# Redesigning a nanobody against a KfrA DNA-binding domain protein

The target is a KfrA N-terminal DNA-binding domain-containing protein from Brevundimonas sp. GW460-12-10-14-LB2.

Target sequence: MTCVERDFVDQEARHFPTDRTLGEAVRQLIRRRWASNAAKHLEREWDLDPKTAKNVVQAGNVSERTLTKAIRAEGWGFLAALGEELTGHTYDQHLENRIEETRRVEERLARRRDRVRDLEARASELVRMGHGVGSGLDR

Starting nanobody: QVQLVESGGGLVQAEGSLRLSCLVSGDVSMDQAMGWYRQAPGKQREFVARIKANGNTDYADSVRGRFTISKDNSKKTLYLQMGSLQPEDTAVYYCRLGFYPEYWGQGTQVTVSS

This is the structural model for those sequences.
């Protein structure tokens, strides 16, 4: 048991995204999408010049501008696939998590609304009993 | 499961018009690139028209000015309006959706007679 297991630290350092890491994810998706002539597809479909398209396909060199063009051309399906490649989670799983989180927030808000309504009812009761002398000064 | 079903093909005389429809069903987003391709007998499938996720359209040179691609997200339908049809437009027309995975329809025959 040797240097291979110490590469864990090196692998953990690679958790930080780099252009090459993101670029390799994009490169894998391109290879899955187009069996051949990928660079020519990128030129036409992503509006890339020939050199840029070639660099993406061969080296995984993906600039911010290139990524922006890809997302604008392909849409959510590409973005979801890229996210899955980088995170290990599907886009559907992300949506389900977001829906559940929203539901939890809505439940919290409903309980807070009930509490506010309760406090308003108590305040109104105190006013009827003559405790709320300053309640009419609303500013 | 995702299905793409083309319709609207048929026999038409030269200079005529047709509108193709592609109905998308299943759990898939319409916010992706979509397009039309065609394949004539003995030829490779070729690009016809694309509508990108940002709404930009692109056409093969042979159909530019004659064909118009559009979609209606609420009806989950992609359209190809084909005008000034010529015999060389005779082919099976296929609808495509997505990047990965990509989905294809089974095709609809368009035949243009002179």
């Amino acid at each position: 048991m040797t240097c291979v297991e110490r590469d864990f630290v090196d692998q953990e350092a690679r958790h930080f995204p780099t252009d090459r890491t993101l670029g390799e994810a994009v490169r894998q998706l391109i290879r899955r999408r187009w069996a051949s002539n990928a660079a020519k597809h990128l030129e036409r479909e992503w509006d890339l010049d020939p050199k840029t398209a070639k660099n993406v396909v061969q080296a995984g060199n993906v600039s911010e501008r290139t990524l922006t063009k890809a997302i604008r051309a392909e849409g959510w399906g590409f973005l979801a696939a890229l996210g899955e490649e980088l995170t290990g989670h599907t886009y559907d799983q992300h949506l389900e998590n977001r829906i559940e989180e929203t539901r939890r927030v809505e439940e919290r808000l409903a309980r807070r609304r009930d509490r506010v309504r309760d406090l308003e009812a108590r305040a109104s009761e105190l006013v009827r009993m003559g405790h709320g002398v300053g309640s009419g000064l609303d500013r | 499961q995702v299905q793409l079903v083309e319709s609207g093909g048929g026999l038409v005389q030269a200079e005529g018009s047709l509108r193709l429809s592609c109905l998308v069903s299943g759990d898939v987003s319409m916010d992706q690139a979509m397009g039309w391709y065609r394949q004539a007998p003995g030829k490779q499938r070729e690009f016809v028209a694309r509508i990108k996720a940002n709404g930009n359209t692109d056409y093969a040179d042979s159909v530019r000015g004659r064909f118009t691609i559009s979609k209606d997200n609420s009806k989950k339908t992609l359209y190809l309006q084909m005008g000034s049809l010529q015999p060389e437009d005779t082919a099976v027309y296929y609808c495509r959706l997505g990047f990965y995975p990509e989905y294809w329809g089974q095709g609809t025959q368009v035949t243009v007679s002179s």

The site is mostly helical. On the target, Leu29, Trp34, Trp46 and Phe78 offer hydrophobic surface near Arg32 and Arg33. Target Arg44 and Glu45 face the binder's CDR2 loop, while the backbone from Arg72 to Trp76 hydrogen-bonds with CDR1 and CDR2.

All structures and binding effects here come from computation, not experiment. Numbering runs sequentially along each chain, without an antibody scheme. Each design is compared with the current lead, initially the starting nanobody.

## D58S

What does serine do in place of this CDR2 aspartate?

Result: The replacement is predicted to weaken binding. Binder Asp58 forms a salt bridge with target Arg44, which neutral serine cannot reproduce. That loss may matter, though the variant's placement is too uncertain to tell.

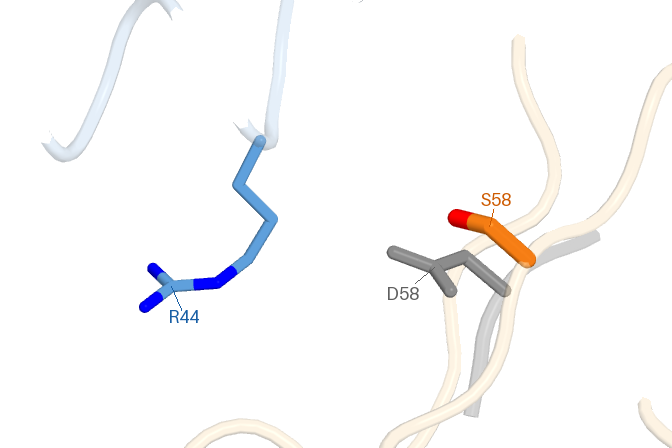
D58S near target Arg44, with the old side chain gray, the new one orange and target residues blue. These views use one predicted model apiece and draw its polar contacts as dashes; the description keeps to bonds found in a majority of the models.

## D31N and E102D

What follows from an amide in CDR1 and a shorter acid in CDR3?

Result: The modelled interaction gets stronger, and this design becomes the current lead. Binder Asn31 keeps aspartate's backbone hydrogen bond and packing with target Trp76. Asp102 loses glutamate's salt bridge to target Arg33, and binder Phe99 loses its hydrogen bond to that arginine. These contacts do not explain the gain.

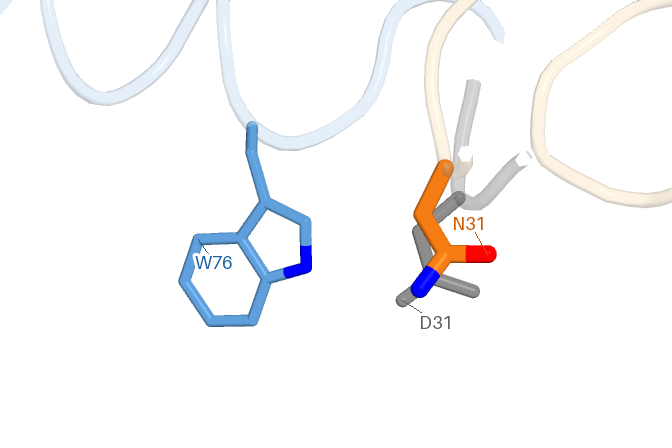
D31N beside target Trp76.

## N31F, A33K, A53F and F99V

How does resizing side chains in all three loops play out?

Result: It is computed to be highly unfavorable. In the current lead, binder Asn31, Ala33 and Ala53 bond backbone to backbone with target Trp76, Glu74 and Ala73, respectively, while Phe99 occupies the hydrophobic patch. No reliable pose emerges; crowding and an underfilled patch are both plausible causes.

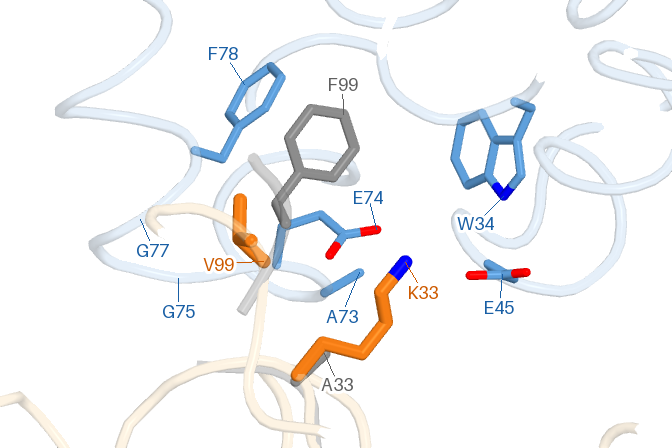
F99V and A33K overlaid on the earlier pose, with target Trp34, Glu74 and Phe78.

## S29K, N54D, N56S and Y100F

What if CDR1 and CDR2 gain charges, another residue shrinks and CDR3 loses a hydroxyl?

Result: The set is predicted to diminish binding greatly. Before the change, binder Ser29 touches target Trp76, Asn54 binds Arg72, Tyr100 rests against Arg32, and Asn56 has no consistent partner. The new arrangement is uncertain, and no replacement can be singled out.

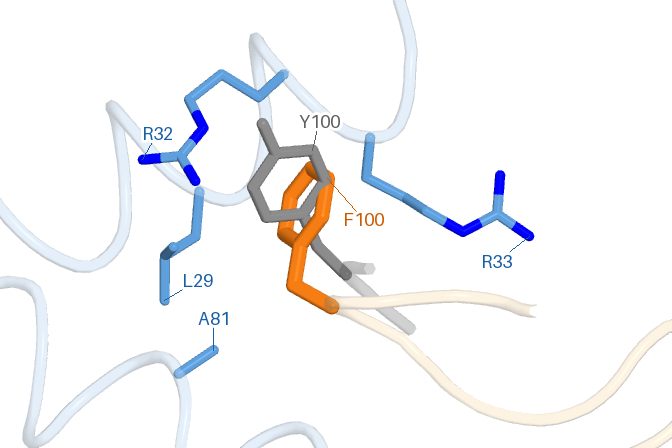
Y100F with target Leu29, Arg32, Arg33 and Ala81.

## K52N

How does asparagine compare with lysine in CDR2?

Result: The modelled interaction gets weaker. Binder Lys52 makes a salt bridge with target Asp47 and hydrogen-bonds to the backbone of Arg44 and Glu45. Shorter, neutral Asn52 keeps only the contact with target Ala73, so the lost polar bonds probably cost it here.

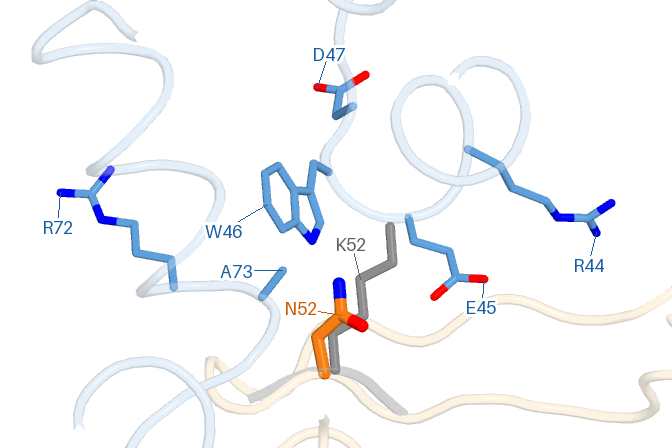
K52N among target Arg44, Glu45, Asp47 and Ala73.

## F99E

What happens when an acid takes the place of a CDR3 ring?

Result: The replacement is predicted to be very harmful. Binder Phe99 nestles among target Leu29, Arg33, Trp34, Trp46, Glu74 and Phe78. Glutamate, which yields no dependable pose, would presumably bring a water-loving charge into oily surroundings, close to another acid.

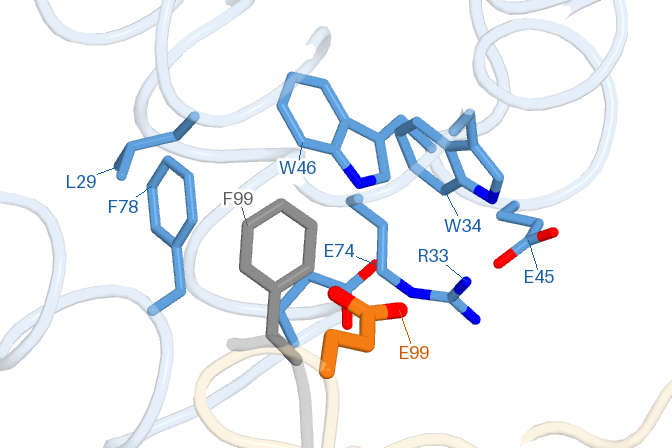
F99E overlaid on the earlier pose, with target Leu29, Trp34, Glu74 and Phe78.

## Q32N, A53G, D58Q and Y100I

What comes of trimming three side chains and neutralizing an acid?

Result: The modelled interaction gets much weaker. The pose shifts, and binder Asn31 leaves target Trp76. Gln58 merely grazes target Arg44, without the salt bridge, and Asn32 keeps its hydrogen bond to target Gly77 but loses the packing. Gly53 adds a backbone bond to target Arg72, and Ile100 reaches target Leu29 and Arg33, but these gains evidently do not compensate.

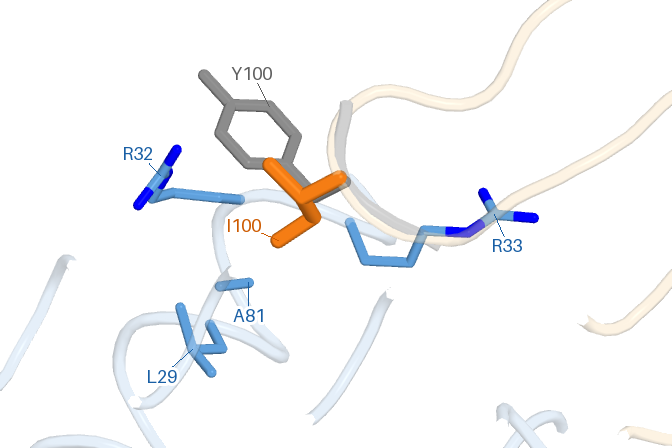
Y100I with target Leu29, Arg32, Arg33 and Ala81.

## Y100L

How does leucine fare in place of this CDR3 tyrosine?

Result: It is predicted to boost binding and joins the current lead. Binder Tyr100 lies against target Arg32 alone, whereas Leu100 also meets Leu29 and Arg33. The compact, branched side chain probably fits better between the target leucine and the arginines' nonpolar stems.

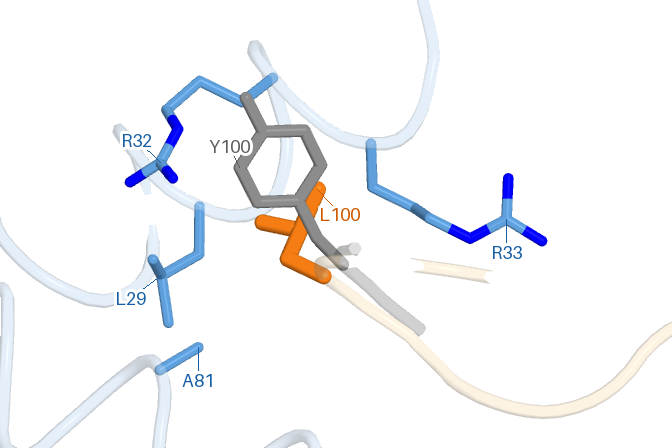
Y100L with target Leu29, Arg32, Arg33 and Ala81.

## D58I

What does a hydrophobic side chain do at this CDR2 position?

Result: The replacement is computed to be unfavorable. Binder Ile58 still touches target Arg44 but cannot form aspartate's salt bridge. Binder Lys52 and Tyr59 also lose hydrogen bonds to that arginine, suggesting that the acid helps organize this region.

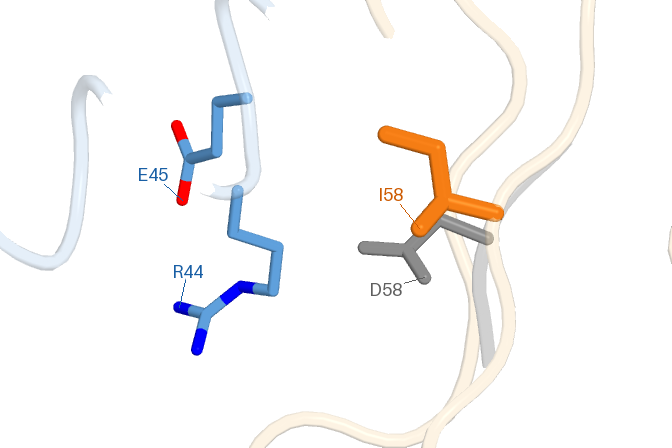
D58I near target Arg44 and Glu45.

## Q32N, K52N, D58I and R96I

What happens when three familiar replacements are joined by R96I in CDR3?

Result: The combination is predicted to strengthen binding and becomes the current lead. Binder Ile96 removes a positive charge near target Arg33. Asn32 and Asn52 hydrogen-bond to the backbone of target Gly77 and Glu45, respectively, and Ile58 lies against target Arg44 and Glu45.

Binder Arg50 gains a salt bridge to target Glu74 and a hydrogen bond to the Ala73 backbone, while Phe99 regains its bond to target Arg33. Reduced repulsion and these new bonds may explain the gain, but no replacement can take sole credit. K52N and D58I are each predicted to be harmful alone, so context matters.

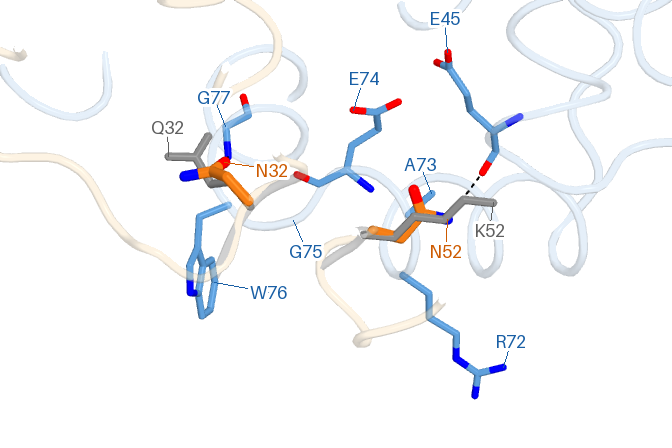
K52N and Q32N with target Glu45, Ala73 and Gly77.

## N52Y, A53G, N54D and I58E

How does CDR2 respond to a ring, a glycine and two acids?

Result: The design is computed to be strongly unfavorable. In the current lead, binder residues 52 to 54 hydrogen-bond to the backbone of target Glu45, Ala73 and Arg72. With the pose unresolved, crowding by tyrosine or repulsion between Glu58 and target Glu45 remain guesses.

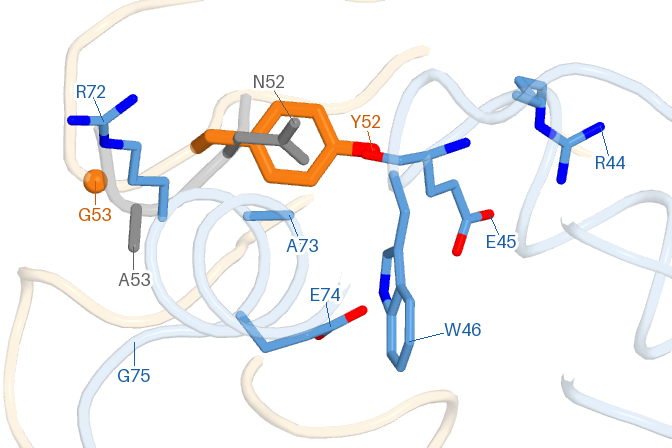
N52Y and A53G overlaid on the earlier pose, with target Glu45, Arg72 and Ala73.

## N52L

What changes when this CDR2 amide becomes a similarly sized hydrocarbon?

Result: Binding is predicted to weaken sharply. Binder Leu52 touches target Glu45 and Ala73 but cannot make asparagine's hydrogen bond to the Glu45 backbone. Binder Arg50 also loses its bond to target Ala73. The position appears to need a hydrogen-bond donor.

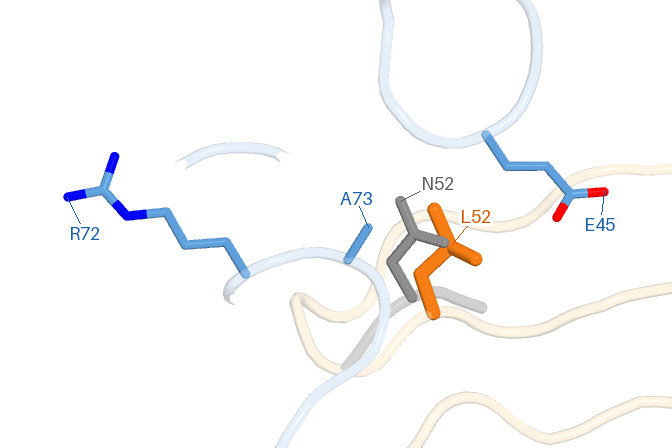
N52L with target Glu45, Arg72 and Ala73.

## F99D

How does a shorter acid behave at position 99 of CDR3?

Result: The modelled interaction gets far weaker. Binder Phe99's contacts with target Leu29, Trp34 and Phe78 give way to an uncertain pose. As with glutamate, the likely problem is exchanging a hydrophobic ring for a charge near target Glu74.

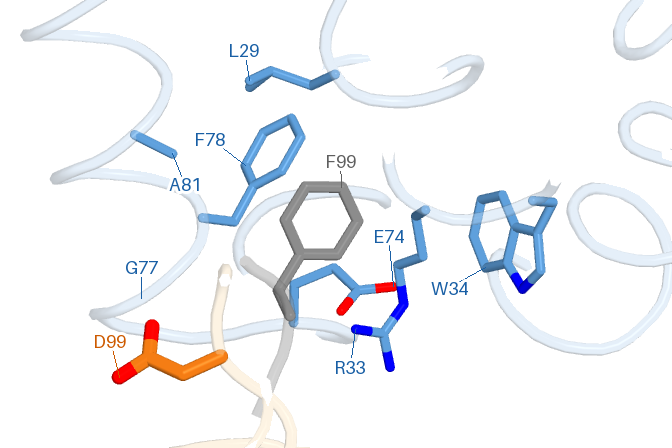
F99D among target Leu29, Trp34, Glu74 and Phe78.

## N52L, I58H, G98W and F99W

What do two CDR3 tryptophans bring alongside leucine and histidine in CDR2?

Result: Together they are predicted to be very harmful. Binder Gly98 only skims target Arg33 and Glu74, so tryptophans here and at 99 might crowd the interface. However, no trustworthy pose emerges, and N52L is already costly alone.

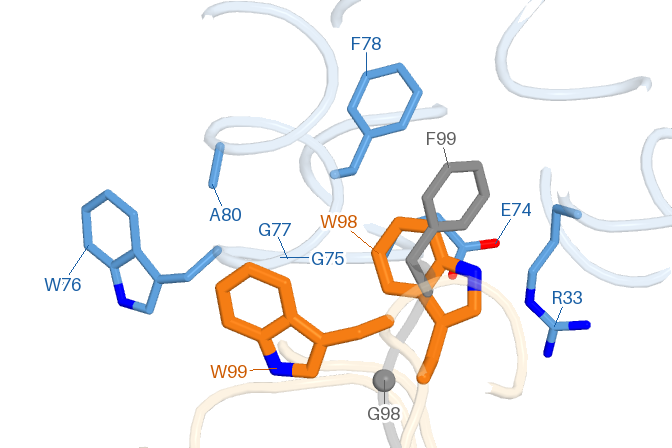
F99W and G98W overlaid on the earlier pose, with target Arg33, Glu74 and Phe78.

## I58E, I96F, G98P and L100F

What follows from an acid in CDR2, with two phenylalanines and a proline in CDR3?

Result: Binding is predicted to diminish steeply. Binder Leu100 fits against target Leu29, Arg32, Arg33 and Ala81 in the current lead. Rings might disturb that fit and proline might bend the loop, but the variant's placement is unclear.

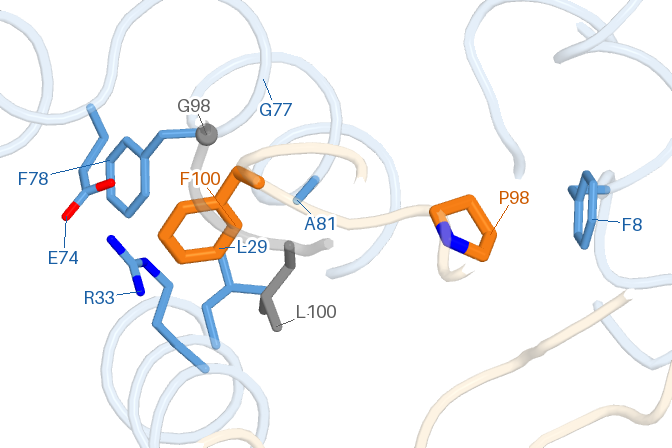
L100F and G98P with target Leu29, Arg33, Phe78 and Ala81.

## R50Y

How does tyrosine compare with arginine in CDR2?

Result: The replacement is computed to be highly unfavorable. Binder Arg50 forms salt bridges with target Glu45 and Glu74 and bonds to the Ala73 backbone. Neutral tyrosine cannot balance those acids, which may be why no convincing pose is found.

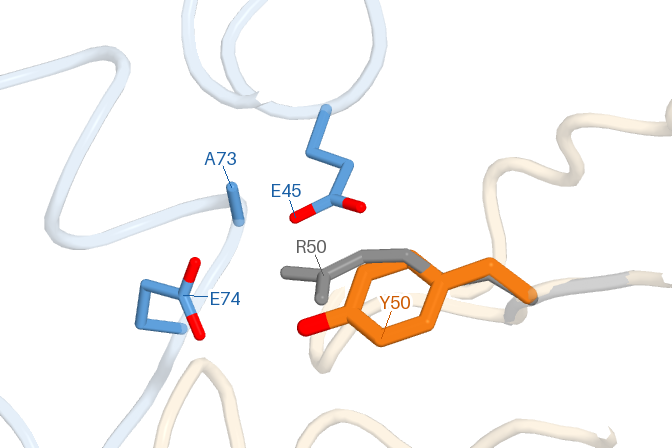
R50Y overlaid on the earlier pose, with target Glu45, Ala73 and Glu74.

## L100Y

What does the original CDR3 tyrosine do in this new setting?

Result: It is predicted to weaken binding greatly. Binder Tyr100 touches only target Arg32, giving up leucine's contacts with Leu29, Arg33 and Ala81. Binder Arg50 also loses its bond to target Ala73. Leucine again seems the better fit.

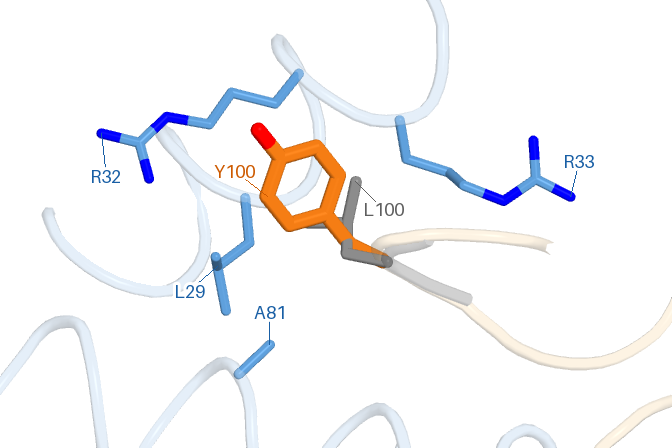
L100Y with target Leu29, Arg32, Arg33 and Ala81.

## What this target wants

The best design carries D31N, Q32N, K52N, D58I, R96I, Y100L and E102D. Its interface is confidently modelled, and it is predicted to bind far more strongly than the starting nanobody.

Final sequence: QVQLVESGGGLVQAEGSLRLSCLVSGDVSMNNAMGWYRQAPGKQREFVARINANGNTIYADSVRGRFTISKDNSKKTLYLQMGSLQPEDTAVYYCILGFLPDYWGQGTQVTVSS

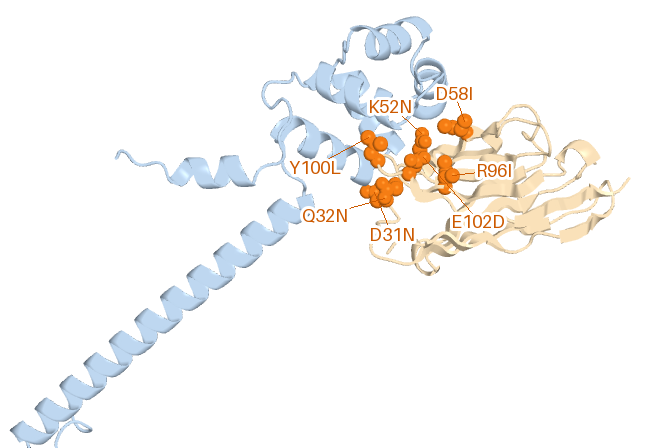
The final complex, with the target pale blue, the binder pale orange and changed side chains as orange spheres.

The predictions favor a hydrophobic pair in the binder's CDR3: Phe99 against target Leu29, Trp34 and Phe78, and Leu100 against Leu29, Ala81 and the nearby arginines. In this design, binder Asp102 also forms a salt bridge with target Arg33.

In CDR2, they favor Arg50 to balance target Glu45 and Glu74, and a hydrogen-bond donor at 52. Binder Lys52 and Asp58 each beat their single replacements; Asn52 and Ile58 come out ahead only together with Asn32 and Ile96. Binder residues 31, 33, 53 and 54 hold the target backbone to backbone, an arrangement probably worth preserving.

The predictions disfavor acids at binder position 99, tyrosine at 50 or 100, and leucine at 52. Bulky residues at 33, 53 and 98 are also suspect, though they appear only in combinations.